The target is a putative RNA-binding protein from Hamiltosporidium, possibly a single domain of it.

Target sequence: MIFRAHISNLHKSCTQETLLKEFKGYSNILEIKVPKNKYGYNKGYAFIDFSSSVEYLRFIKENNGTFINGKPIKIRKSKNSPLNENMVIYKK

Starting nanobody (VHH), numbered sequentially along the chain: QVQLVESGGGLVQAEGSLRLSCLVSGDVSREYTIGWYRQAPGKQREFVARIDYGGEEVYADSVRGRFTISKDNSKKTLYLQMGSLQPEDTAVYYCRLRSYGSYWGQGTQVTVSS

In silico complex, binder last:
Amino acid sequence: MIFRAHISNLHKSCTQETLLKEFKGYSNILEIKVPKNKYGYNKGYAFIDFSSSVEYLRFIKENNGTFINGKPIKIRKSKNSPLNENMVIYKK
Amino acid sequence: QVQLVESGGGLVQAEGSLRLSCLVSGDVSREYTIGWYRQAPGKQREFVARIDYGGEEVYADSVRGRFTISKDNSKKTLYLQMGSLQPEDTAVYYCRLRSYGSYWGQGTQVTVSS
């Protein structure tokens, strides 16, 4: 089972690499997805998928409201996806 | 440019207390979060506590009720009052300020003996 966090209020300069570096202290990250518009800028939000509910809840509690690139991010629970047992962890 | 200098670490017996300080200097933006992290030998650095821009305090579950974070804006100093210390609290403690950039202090060693 995967646990998806929704991050909003991202500065447009944030990338998958920005978030990977920022959150490398959390284990069990399956995927970091940063949707982009047609001009290559992020849409102001991202998803992070965890394989552990404990790490997922800890991540949300510890990082909600912290600043990245001058903006305070907002982290919420997203709908859980029961399905992607074949996910690989990006960028290790 | 922001500089952070931690102090107040040391050796203390279990159940003892320590107060850490973090002096903030340089050109600090008006909006930031500031807090404490720690790294025990052989472990990844972990969150301890922070104060957000609005003054809300956030604590890791492992320290809730034992540690108190505070700041004194006139002294530009962040504090961590640590009580009921246990050997598992032994770590290097780091101050971190996050704004446009992310800034770390050099760390201060806290050792809790049994």

All structures and effects on binding here are a prediction model's best guesses, and none has been measured.

D52Y, in CDR2 of the nanobody, is predicted to weaken binding. The original aspartate has no stable contact with the target, yet with tyrosine the complex can no longer be modelled reliably. No lost contact explains this, and the starting design remains the current lead.

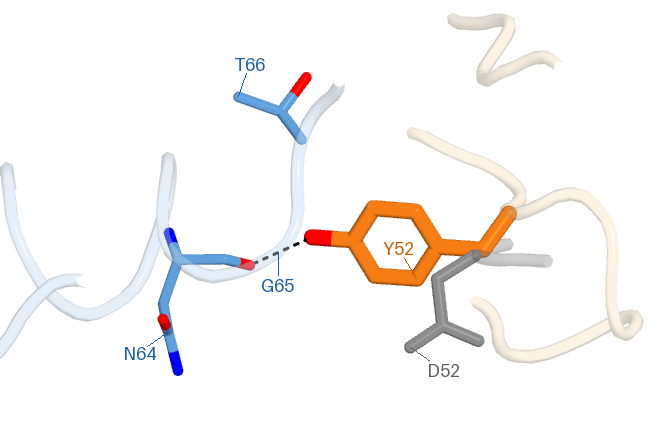
D52Y beside target N64, G65 and T66, with the old side chain in gray, the new one in orange and target residues in blue. These views use one predicted model apiece and draw its polar contacts as dashes; some don't hold up in repeat predictions, and the text doesn't count them.

R50Y, also in CDR2, ranks far lower. The binder's R50 hydrogen-bonds to the backbone of target E62 and N64, where a helix gives way to a loop. Arginine can donate to several carbonyls at once, which the single hydroxyl of tyrosine cannot imitate. That may be why the mutant has no dependable docked position.

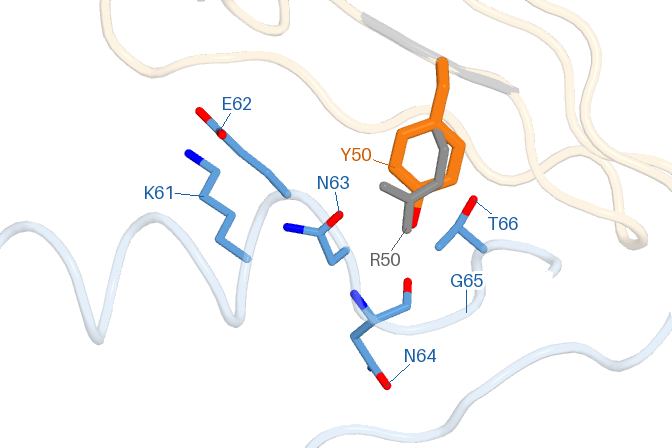
R50Y laid onto the earlier design's pose, near target K61 through T66.

The conservative R50K is predicted to weaken binding, and its placement on the target is also uncertain. Lysine keeps the positive charge but is shorter and lacks the broad guanidinium group. Charge alone seems insufficient to replace arginine's bonds to the backbone of target E62 and N64.

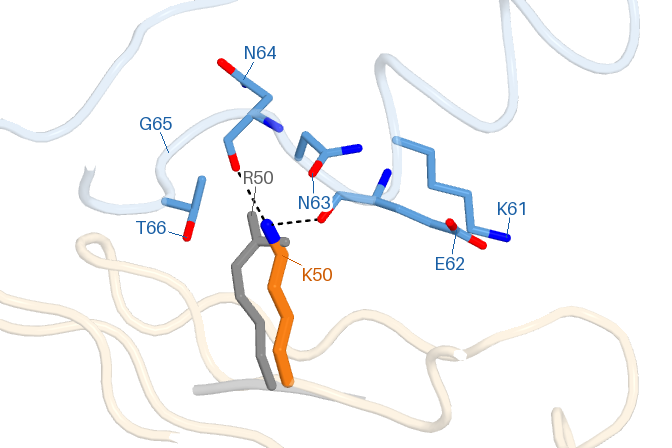
R50K with target residues K61 through T66.

S29P+E31R, in CDR1, ranks higher and becomes the current lead. Binder position 29 makes no lasting contact as either residue, and position 31 rests against target F67 before and after, so the contacts do not explain the gain. Proline may stiffen the loop, or arginine may suit the aromatic face better than glutamate, but their effects cannot be separated.

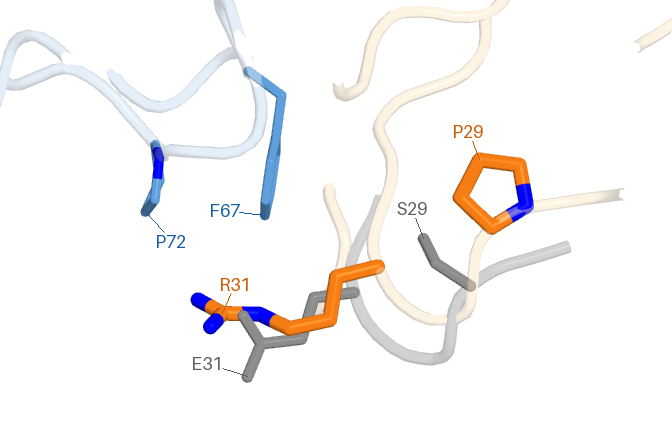
S29P+E31R with target F67 and P72.

R98K, in CDR3, is predicted to strengthen binding and is carried forward. In the current lead, R98 forms a salt bridge with target E22, on a helix, and both hydrogen-bonds to and lies against target T66, on a strand. Lysine keeps the salt bridge and hydrogen bond, adds a bond to the backbone of target F67, and shifts its packing to that residue. Its compact tip probably fits better between helix and strand, even though binder T33 loses its hydrogen bond to target T66.

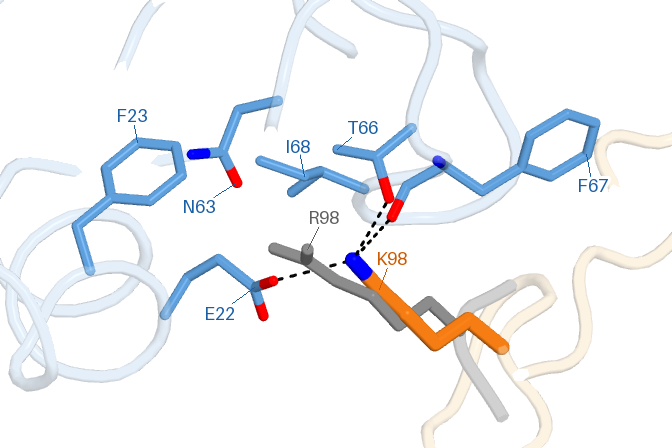
R98K among target E22, F23, N63, T66, F67 and I68.

With R31D+Y32F in CDR1, the design ranks lower. Binder position 31 still leans on target F67, position 32 still only grazes it, and binder Y53 gains a contact with target P72. None of this accounts for the drop. An acid at 31 appears on the lower-ranked side of both comparisons involving that position, but each includes another mutation, so a preference for arginine is tentative.

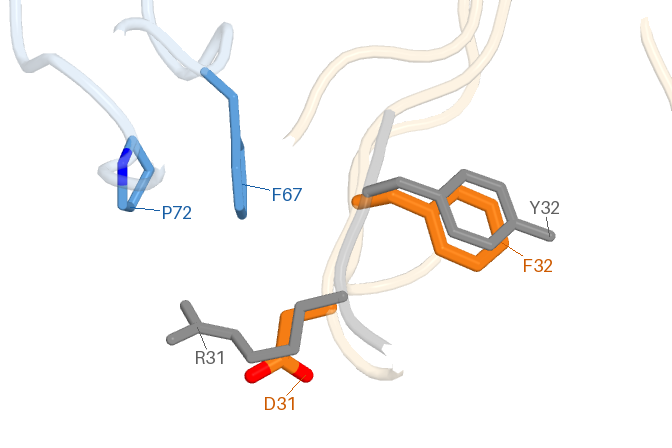
R31D+Y32F beside target F67 and P72.

R96H, in CDR3, is predicted to weaken binding sharply. Arginine forms a second salt bridge with target E22, whereas the shorter, mostly neutral histidine makes no persistent contact. The neighbours move too: binder K98 loses its hydrogen bond to target T66, and binder R50 trades packing against target T66 for N63. The R96 bridge may therefore help hold the surrounding interface in register.

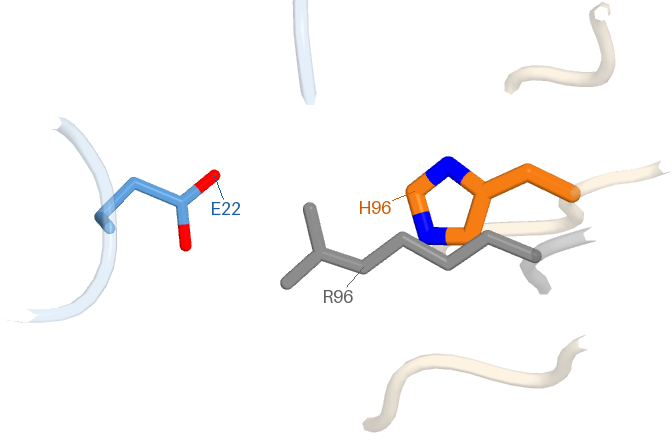
R96H opposite target E22.

K98S also ranks far lower. Serine retains the hydrogen bond to the backbone of target F67, but gives up the salt bridge to E22, the bond to T66 and the packing against F67. Binder T33, R50 and Y100 also lose packing against target F67, T66 and N69, respectively. Position 98 appears to need both length and positive charge to tie the target's helix and strand to the binder.

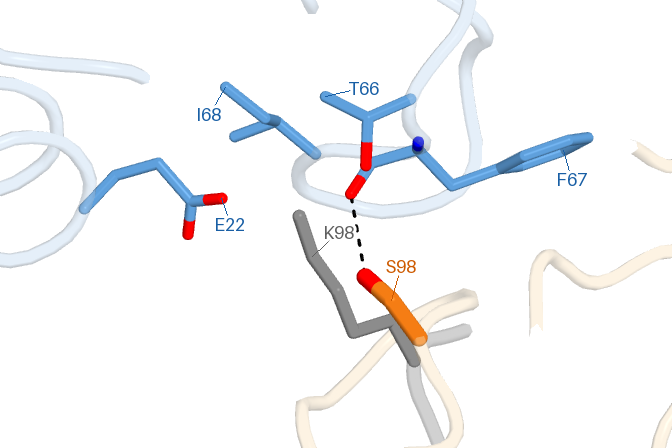
K98S with target E22, T66, F67 and I68.

Weaker binding is predicted for D52H. In the current lead, binder D52 only brushes target G65, while histidine sits against that glycine and hydrogen-bonds to its backbone. The added contacts do not explain the loss. They may come at a cost to the shape of CDR2, which the small aspartate could be supporting.

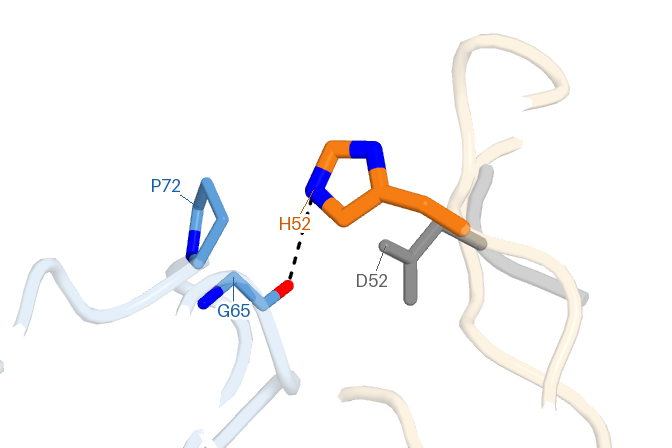
D52H near target G65 and P72.

Y53F, in CDR2, leaves the ranking essentially unchanged and is not adopted. Both rings lie against target F67. The binder's tyrosine hydroxyl thus seems dispensable, as expected for a contact made through the aromatic ring.

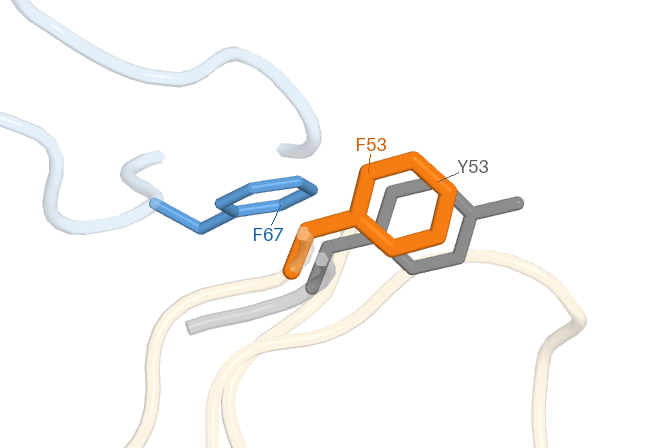
Y53F against target F67.

Y53S+K98R ranks below the current lead. Serine at binder position 53 no longer reaches target F67. Arginine at 98 keeps the salt bridge to target E22, bonds to the E22 backbone and to N63, and packs against T66, but loses lysine's bond to T66 and both of its contacts with F67. Binder S99 gains a backbone hydrogen bond with target N69. Both mutations withdraw from F67, a plausible cause of the decline. Lysine has already outranked arginine on its own, so the cost of Y53S remains unknown.

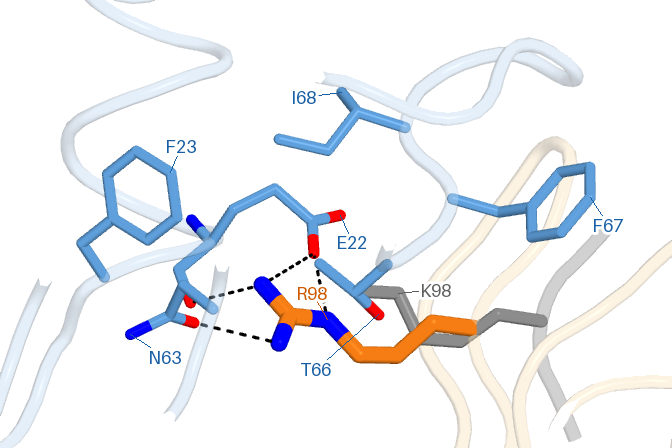
K98R, from the Y53S+K98R mutant, among target E22, F23, N63, T66, F67 and I68.

T33E, in CDR1, is predicted to strengthen binding and joins the current lead. The binder's threonine only packs against target F67. Glutamate keeps that contact, adds packing against target T66, and hydrogen-bonds to T66 and to the F67 backbone. Binder Y100 also picks up a contact with target H11. The longer side chain probably brings an acceptor within reach of the strand's donors, and it restores the bond from position 33 to T66 that disappeared with R98K.

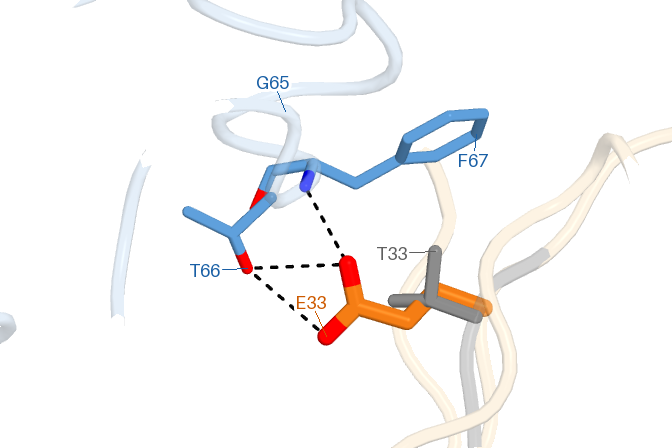
T33E along target G65, T66 and F67.

For D52Y+E57T, in CDR2, the ranking holds about level, so the current lead stays. Where aspartate skims target G65, tyrosine bonds to the backbone of G65 and T66 and packs against G65 and F67. Binder position 57 stays out of steady contact either way. However, binder Y53 loses target F67 and binder Y100 loses target H11 and N69, so gains and losses may cancel. D52Y alone ranks lower in the starting design, and its tolerance here could reflect either E57T or the mutations adopted since.

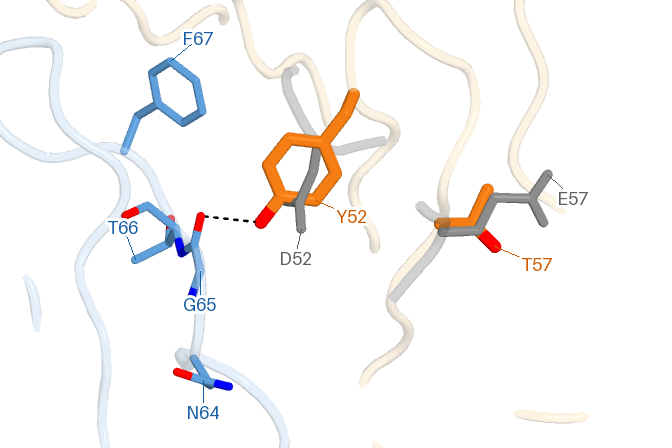
D52Y+E57T with target N64, G65, T66 and F67.

R50L is predicted to weaken binding greatly. In the current lead, binder R50 lies against target T66 as well as bonding to the backbone of E62 and N64. Leucine offers a nonpolar surface but no side-chain donors, and the model cannot settle on a bound arrangement. Packing alone is unlikely to be what this position supplies.

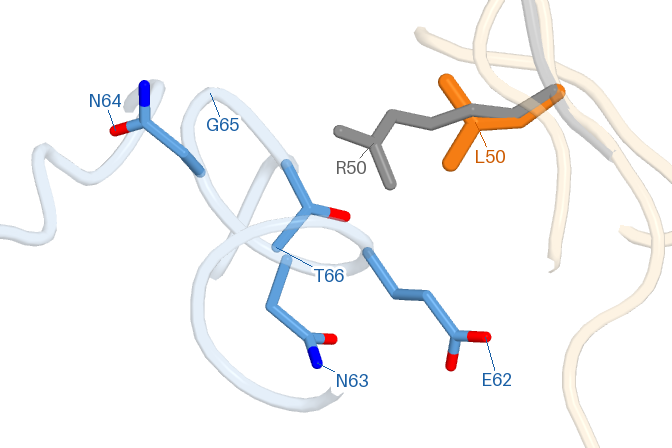
R50L laid onto the earlier design's pose, near target E62 through T66.

R50Y, now made in the current lead, again ranks far lower and yields no trustworthy complex. The contacts gained through binder E33 and K98 apparently cannot make up for removing the arginine that grips the backbone of target E62 and N64.

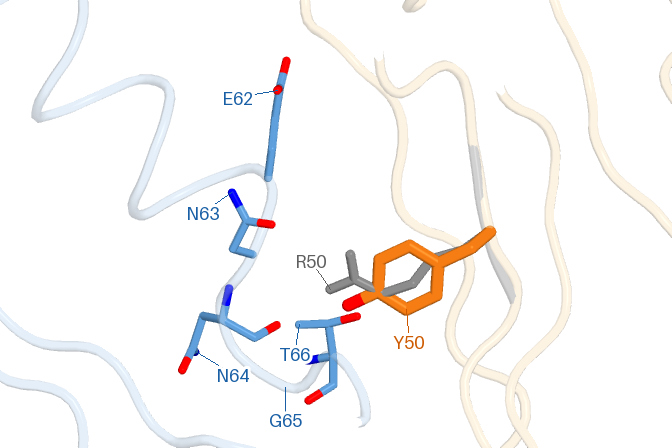
R50Y laid onto the earlier design's pose, beside target E62, N63, N64, G65 and T66.

A large loss of binding is predicted for R50G+Y100M, whose docking is also unresolved. Glycine removes the side chain that engages target E62, N64 and T66, while methionine replaces the CDR3 ring that lies against target H11 and N69. The other substitutions at 50 make R50G the likelier cause, but neither mutation is tested alone.

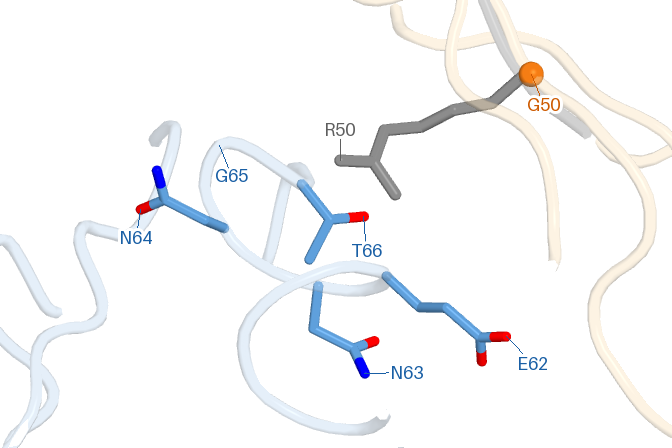
R50G, from the R50G+Y100M mutant, laid onto the earlier design's pose near target E62 through T66.

The best design overall carries S29P+E31R+T33E+R98K. It ranks far higher than the starting nanobody, and its interface is predicted with confidence.

Final sequence: QVQLVESGGGLVQAEGSLRLSCLVSGDVPRRYEIGWYRQAPGKQREFVARIDYGGEEVYADSVRGRFTISKDNSKKTLYLQMGSLQPEDTAVYYCRLKSYGSYWGQGTQVTVSS

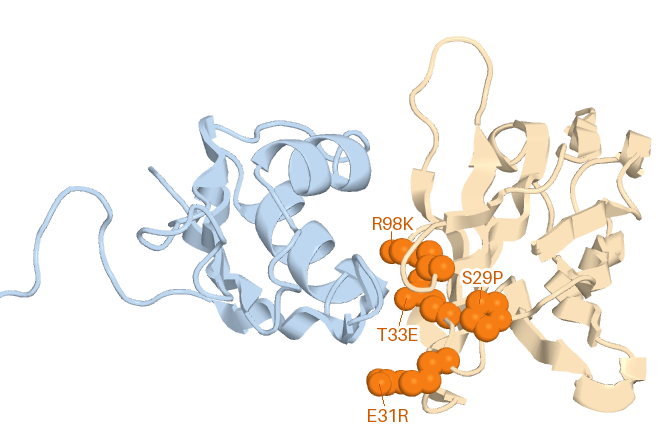
The final complex, with the target in pale blue, the binder in pale orange and side chains that differ from the start as orange spheres.

Against this target, the predictions favor a binder that engages three features: the backbone at E62 and N64, the charge of E22, and the strand at T66 and F67. The first calls for arginine at binder position 50, where even lysine falls short. Target E22 is best met by two long cations, R96 and K98, with lysine preferred at 98, probably because it also reaches F67. The strand favors glutamate at binder position 33 for its hydrogen bonds, and tyrosine or phenylalanine serves equally at 53 against F67. Binder P29 and R31 are supported only as a pair.

Around this core, binder F47 and V58 rest on target E62, D61 forms a salt bridge with target K61, S99 pairs backbone to backbone with target G70, and Y100 covers target H11 and N69. Binder R64 sits near the like-charged target K61. None of these positions is tested individually. The predictions argue against replacing R50 or putting short, uncharged side chains at 96 or 98. They also give no reason to put a ring at 52, where extra contacts bring no better ranking.